# A minibinder against an archaeal GNAT family N-acetyltransferase

The starting design is a 74-residue minibinder that lays two helices and a long N-terminal loop against an archaeal GNAT family N-acetyltransferase. All structures and binding outcomes here are computed, not measured.

Target sequence: MNNKNEIRIDLVSSWPEEQIMQLYKAAGWWKEWMDGQRIGKLIGGSFLFAVAISLSNGRAVGMGRVISDGIEDAYIQDLMVFDHWRRQGVGGMILARLLAECRSQKISWIGLIAEPGKEDFYRSLGFAAMPGHIPMLYKEDGGC

Starting design: MHPSDLRRVGPGSFPEGFVRYVINEARDAIEDGASPADKEHWAIIIRDILEHDDELTPEERAILEEYLAYMLSN

Modelled complex:
């Protein structure tokens, strides 16, 4: 099989930080604190960090991560795929890999906060809304 | 809704939506001629479902076993 857009999903403990910074920038999530050192700490501090790698050039074209203490609860964060790779199932591959790994490690509660308009994507992988629950953000000092 | 109504995935279970998603995606990969990377990817996930999901129907198990055999083939 020769899919010219062939992708590999890897779980990593490190990755060239510039590539991950580009994903955060493309998502509109980049902040001034996100220099290369802090991105390296973010990757290493994640319970799981997945990259989607283009096999044509070896560069990350997507990412996703899990925050957890590894015991029973986990949160999916920062699922992002570059625009021209979207609609090719890459986001689903990343998420499926993270979910399978979480379950293999006996994590029984896996949550996330879906961006507006992404509910159907997450429902397709088995998530459901949590009725009566409201996401809340500590703010007022988070502008920097 | 009470916080106790928030369902945890029990030991050895996957949400049915996830199982269906995996079946559909693996089928699509097989039909498109799964690359070695695709085979590795789906083999990991399918094996995990087969090992840990005690709520699979006989039909789902048979399909996943068939797909896993494909993914493990050369």
């Amino acid at each position: 099989m020769n899919n010219k857009n062939e992708i590999r999903i890897d779980l990593v403990s490190s990755w060239p930080e510039e590539q991950i910074m580009q994903l955060y920038k493309a998502a509109g999530w980049w902040k001034e604190w996100m220099d290369g050192q802090r991105i390296g700490k973010l990757i290493g501090g994640s319970f799981l960090f997945a990259v989607a790698i283009s096999l044509s050039n070896g560069r990350a074209v997507g990412m996703g991560r899990v925050i957890s203490d590894g015991i029973e609860d986990a949160y999916i964060q920062d699922l992002m795929v570059f625009d021209h790779w979207r609609r090719q199932g890459v986001g689903g591959m990343i998420l499926a890999r993270l979910l399978a790994e979480c379950r293999s490690q006996k994590i029984s509660w896996i949550g996330l906060i879906a961006e507006p308009g992404k509910e159907d994507f997450y429902r397709s992988l088995g998530f459901a809304a949590m009725p009566g629950h409201i996401p809340m953000l500590y703010k007022e000092d988070g502008g920097c | 809704m009470h916080p106790s109504d928030l369902r945890r995935v029990g030991p050895g279970s996957f949400p049915e939506g996830f199982v269906r998603y995996v079946i559909n995606e693996a089928r699509d990969a097989i039909e498109d001629g799964a690359s070695p990377a695709d085979k590795e990817h789906w083999a990991i996930i399918i094996r995990d479902i087969l090992e840990h999901d005690d709520e699979l129907t006989p039909e789902e198990r048979a399909i996943l076993e068939e797909y896993l055999a494909y993914m493990l083939s050369n």

The binder's F18 and Y21, on its first helix, and H41, I44 and I45, on its second, cover a largely helical target surface that includes M93, A96, R97, A100 and L125. Binder E40 forms a salt bridge with target R8. The loop runs past target R103 toward W109, with a backbone hydrogen bond between binder V9 and target S108.

Mutant 1 changes H to Y at position 41, where the second helix rests on target I9 and M93. It is predicted to perform far worse than the starting design and is dropped. No reliable pose emerges, so we can only suspect that the larger ring fits poorly.

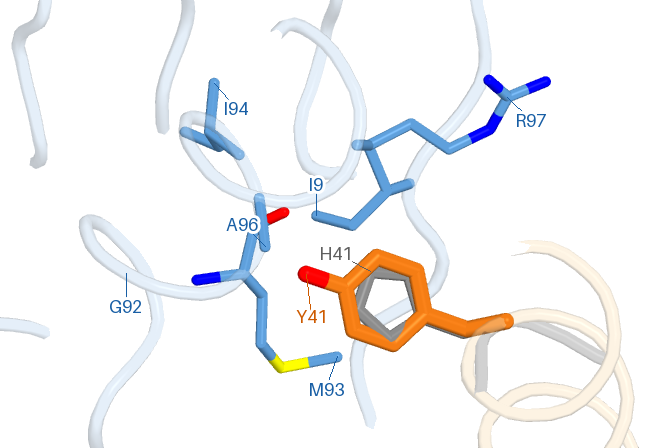
H to Y at 41, overlaid on the earlier pose near target I9, M93 and R97, with the old side chain gray, the new one orange and target residues blue. Only one of the repeated predictions is pictured each time, with dashes for its possible hydrogen bonds; the description keeps to bonds found in a majority of the models.

Mutant 2 changes S to R at position 4, a loop residue with no lasting target contact. This leaves a stronger predicted binder, which becomes the best design so far. The arginine pairs with target D73, and the backbone of binder P3 hydrogen-bonds to target W109. The gain may reflect a better-seated loop as much as the charge pair itself.

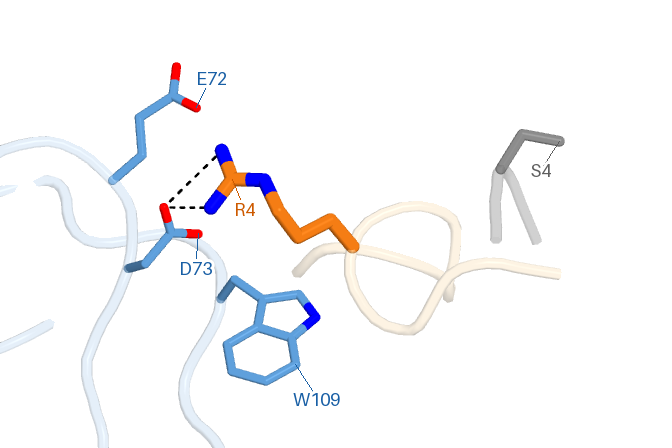
S to R at 4 near target E72, D73 and W109, with the old binder overlaid on the new pose.

Mutant 3 changes H to R at position 2, R to S at 4, Y to F at 21 and H to N at 52. Binder H2 grazes target H133, the arginine pairs with target D73, the tyrosine hydrogen-bonds to the backbone of target G92, and binder H52 leans on target S104. The modelled complex forms less readily, and the set is discarded. Binder R2 reaches target E72 and D73 and binder N52 bonds to target K106, but position 4 loses its salt bridge and the phenylalanine keeps only its packing. Undoing the previous gain probably contributes, though no mutation is isolated here.

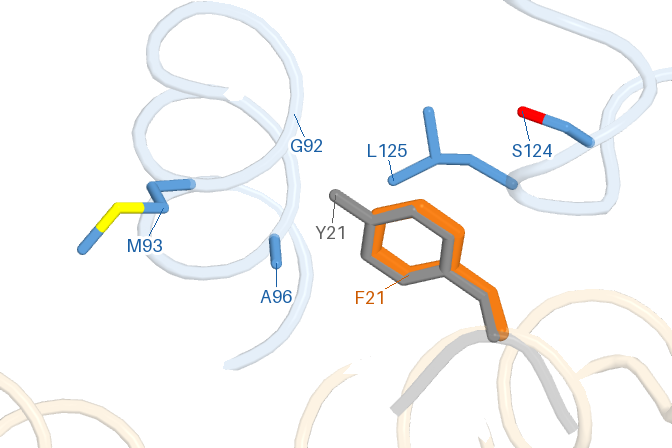
Y to F at 21 among target G92, M93, A96, S124 and L125.

Mutant 4 changes D to L at position 48, on the second helix near the like-charged target E101. Relative to the best design so far, this sharply lowers predicted affinity, so the aspartate stays. Removing a repulsion might have been expected to help, and without a dependable pose the loss is unexplained.

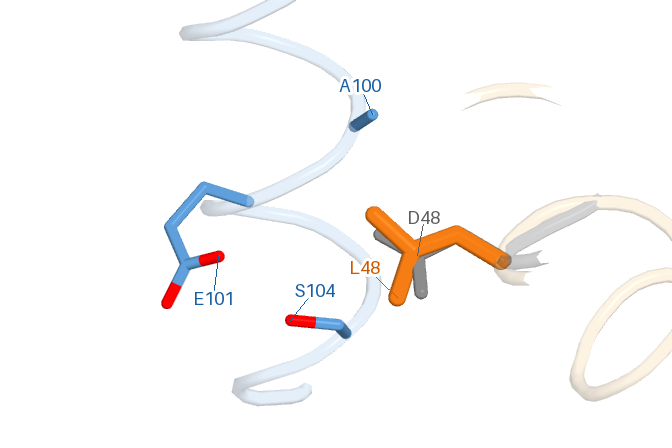
D to L at 48, overlaid on the earlier pose near target A100, E101 and S104.

Mutant 5 changes S to A at position 13, P to S at 15, G to P at 17 and H to L at 52. The backbone at 13 bonds to target R103, positions 15 and 17 skim target G126, and the histidine lies against target S104. Predicted recognition of the target is better, and all four are carried forward. The backbone bond survives, the new proline settles on target G126 and the leucine keeps the contact with target S104. Proline may stiffen the start of the first helix, but the credit cannot be divided.

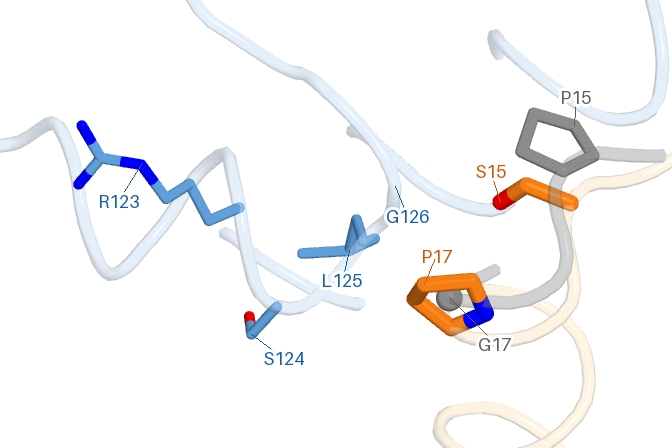
G to P at 17 and P to S at 15 beside target R123, S124, L125 and G126.

Mutant 6 changes H to Q at position 41, against target I9 and M93. The mutation compromises predicted affinity and is not kept. Glutamine retains both contacts and adds hydrogen bonds to target R97 and the target M93 backbone, while binder Y21 loses its bond to target G92. The extra bonds apparently cannot make up for the fit of histidine's compact ring.

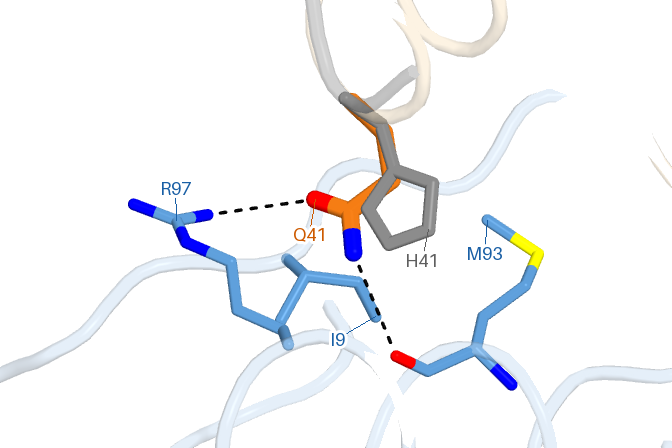
H to Q at 41 with target I9, M93 and R97.

Mutant 7 changes L to R at position 6, a loop residue lying on target M130 and H133. It performs better in the prediction and becomes the best design so far. Yet the arginine finds no stable partner, and binder M1 and P3 lose backbone hydrogen bonds to the target. The contacts do not explain this gain.

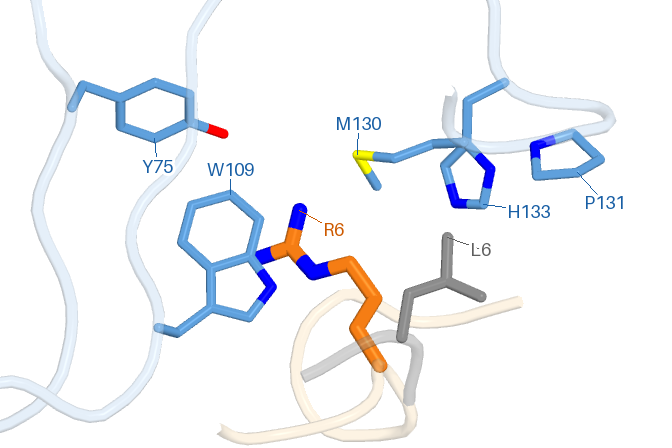
L to R at 6 near target Y75, W109, M130, P131 and H133.

Mutant 8 changes F to M at position 14, where the loop presses on target A100 and R103. The result is a weaker predicted binder, so phenylalanine stays. Methionine makes no lasting contact, and binder A13 and Y21 lose their hydrogen bonds to the target, although binder F18 and D53 now reach target R103. The rigid ring probably helps anchor the loop.

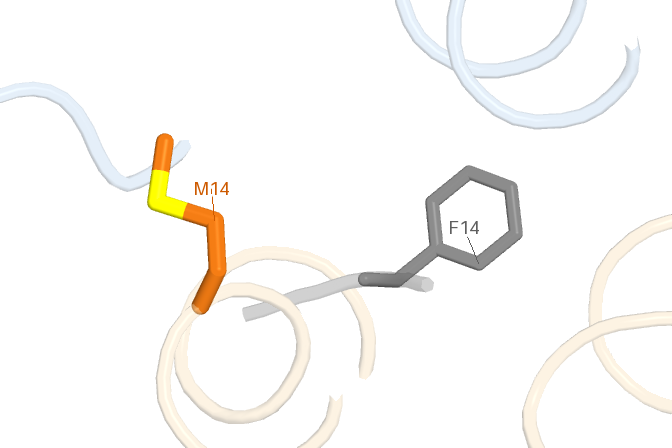
F to M at 14, with the old binder overlaid on the new pose and no target residue near enough to draw.

Mutant 9 changes S to Q at position 15, a loop residue just brushing target G126. The modelled complex forms about as readily, and serine is retained. Glutamine sits more fully on target G126 while binder R4 loses its salt bridge to target D73, changes that may cancel or simply matter little.

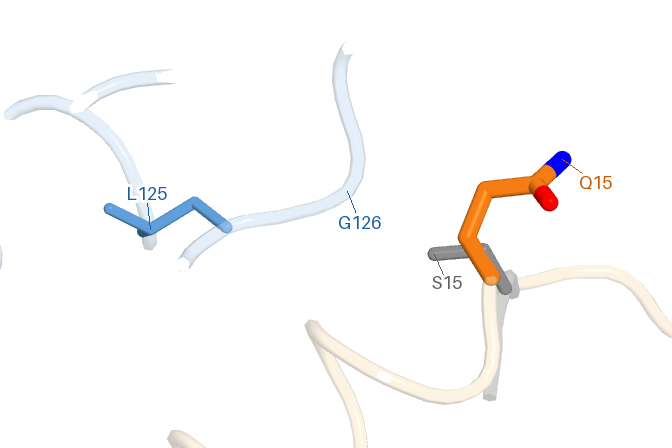
S to Q at 15 beside target L125 and G126.

Mutant 10 changes D to L at position 38, on the second helix in glancing contact with target I7 and M93. It raises predicted affinity over the best design so far and is carried forward. Leucine nestles against target K4 and M93, and the backbones of binder G33 and S35 gain hydrogen bonds to target N5. A hydrocarbon side chain likely suits methionine and the lysine's aliphatic stem better than a carboxylate, which is costly to pull out of water.

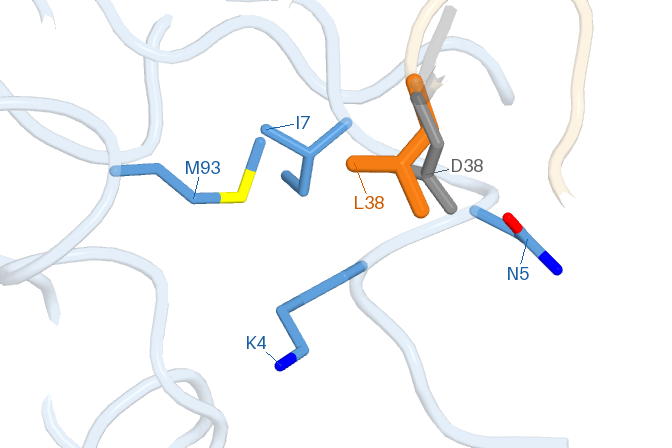
D to L at 38 among target K4, N5, I7 and M93.

Mutant 11 changes P to E at position 3, where the loop touches target M130 and H133. Predicted recognition is intact but no better, so proline remains. Glutamate holds no steady contact, suggesting that this packing contributes little.

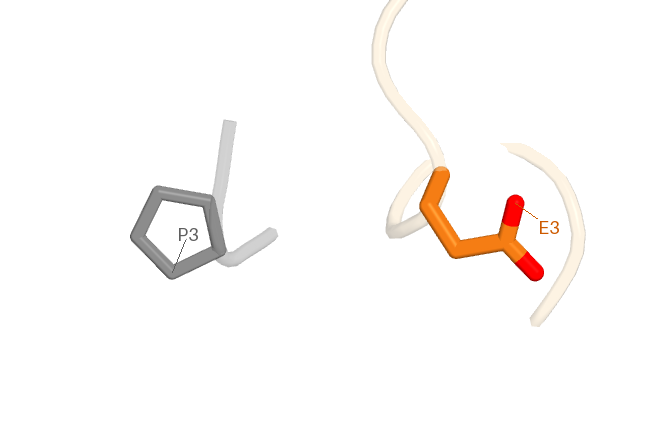
P to E at 3, with the old binder overlaid on the new pose and no target residue near enough to draw.

Mutant 12 changes H to I at position 41, replacing the ring that meets target I9 and M93. The mutation weakens computed affinity and is dropped. Isoleucine contacts target R8 and I9, leaving target M93 to binder W42. Hydrophobicity alone seems insufficient at a site that may prefer histidine's flat shape and polarity.

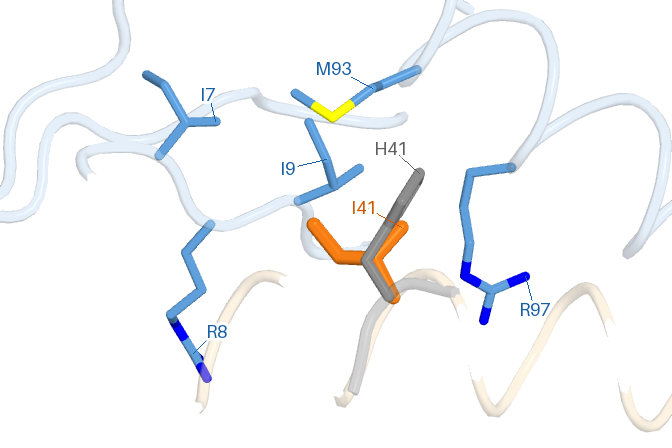
H to I at 41 with target I7, R8, I9, M93 and R97.

Mutant 13 changes A to S at position 13, whose backbone bonds to target R103. It is predicted to perform on par with the best design so far, and alanine stays. The bond persists, as one expects of a main-chain contact, so alanine probably did not drive the gain in mutant 5.

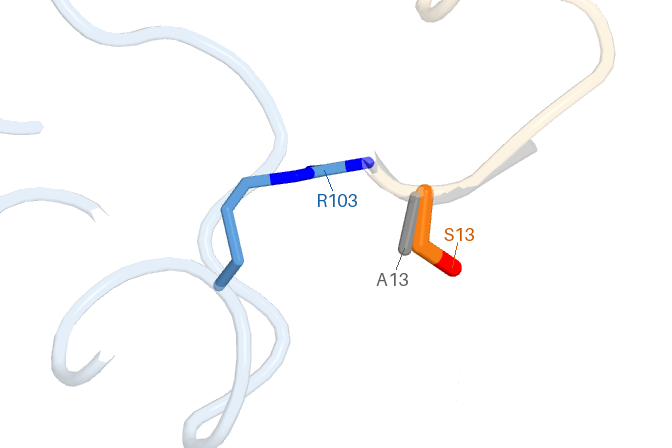
A to S at 13 beside target R103.

Mutant 14 changes R to P at position 7, E to K at 40, I to R at 45 and D to Q at 48. Binder R7 and D48 touch the target only lightly, whereas the glutamate pairs with target R8 and the isoleucine covers target A96, R97 and A100. This leaves a far weaker predicted binder, which is discarded. There is no trustworthy pose, but lysine facing target R8 and arginine in a nonpolar contact are both plausible, unseparated causes.

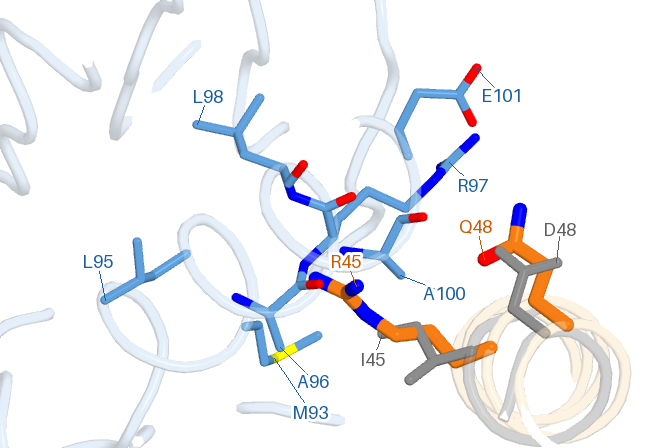
I to R at 45 and D to Q at 48, overlaid on the earlier pose near target A96, R97, A100 and E101.

Mutant 15 changes R to Y at position 4, which pairs with target D73 and lies against target W109. The complex is predicted to form about as readily, and arginine is kept. Tyrosine merely grazes target H133, so the salt bridge looks dispensable in this background.

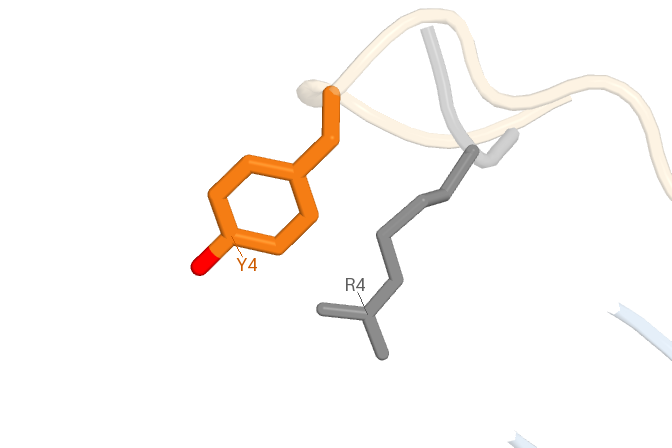
R to Y at 4, with the old binder overlaid on the new pose and no target residue near enough to draw.

Mutant 16 changes A to Q at position 13, the loop's backbone link to target R103. Predicted affinity stays at baseline, and the mutation is not adopted. The link holds, and the backbone of binder G10 adds another to the same arginine. Side-chain identity seems to matter little here.

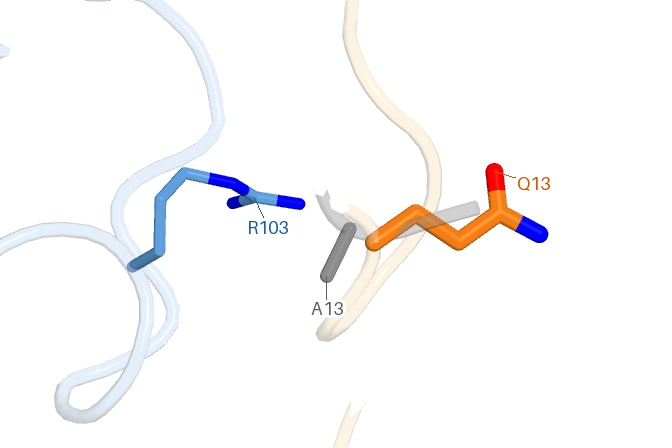
A to Q at 13 beside target R103.

Mutant 17 changes E to F at position 25, H to R at 41, D to T at 48 and L to G at 52. In that order, these helical residues pair with target K4, rest on target I9 and M93, skim target A100 and S104, and lean on target S104. Predicted recognition is far poorer, and none is kept. No convincing pose is found. Losing the histidine is a suspect, given its other replacements, but a lost salt bridge or a helix-loosening glycine could also contribute.

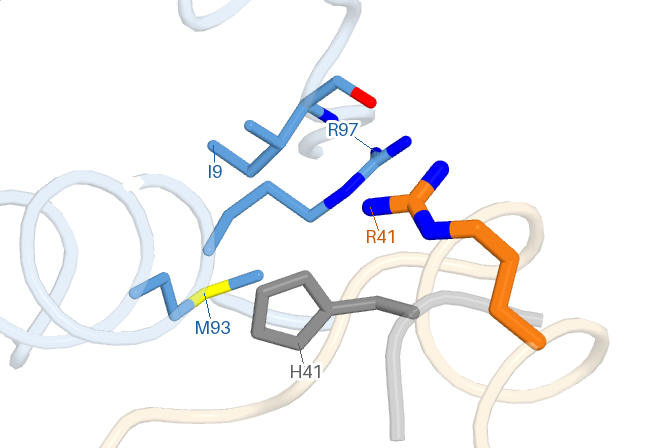
H to R at 41, overlaid on the earlier pose near target I9, M93 and R97.

Mutant 18 changes R to V at position 4, next to target D73 and W109. The mutation spares predicted affinity without improving it, so arginine remains. Valine has no persistent contact, and binder R8 loses its salt bridge to target E72, again suggesting that charge pairs at this edge are optional.

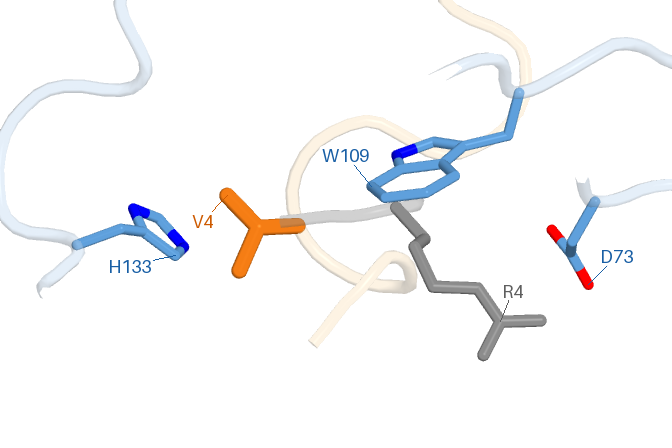
R to V at 4 near target D73, W109 and H133.

The best design overall is mutant 10, which has a confidently modelled interface and is predicted to bind far better than the start. It carries S to R at position 4, L to R at 6, S to A at 13, P to S at 15, G to P at 17, D to L at 38 and H to L at 52.

Final design: MHPRDRRRVGPGAFSEPFVRYVINEARDAIEDGASPALKEHWAIIIRDILELDDELTPEERAILEEYLAYMLSN

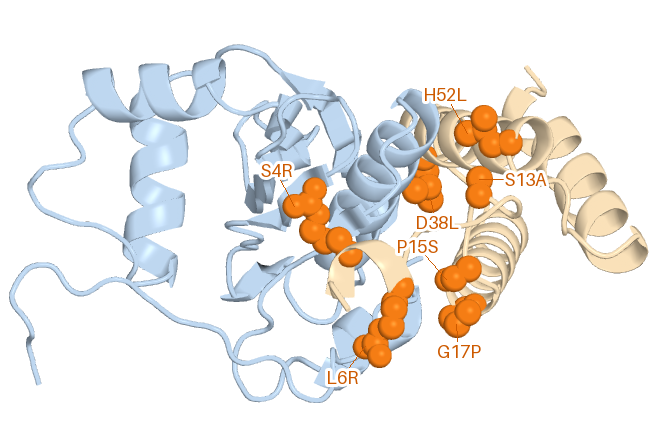
The final complex, with the target pale blue, the binder pale orange and side chains that differ from the start as orange spheres.

The predictions favor a binder that covers the target surface from I9 and M93 to A100 and R103 with closely fitting, mostly nonpolar side chains. The clearest preferences in the binder are histidine at 41, leucine over aspartate at 38 and phenylalanine over methionine at 14. Binder F18, Y21, I44 and I45 extend that packing, and glutamates at 25 and 40 meet target K4 and R8, though none of these was tested alone. In the loop, the backbone at 9 and 13 bonds to target S108 and R103, while positions 3, 13 and 15 tolerate the substitutions tried. Arginine is favored over leucine at 6 and over serine at 4, where tyrosine and valine serve about equally well. The predictions argue against replacing binder H41, putting leucine at 48, or making several substitutions at once that put positive charge on the second helix's contact face.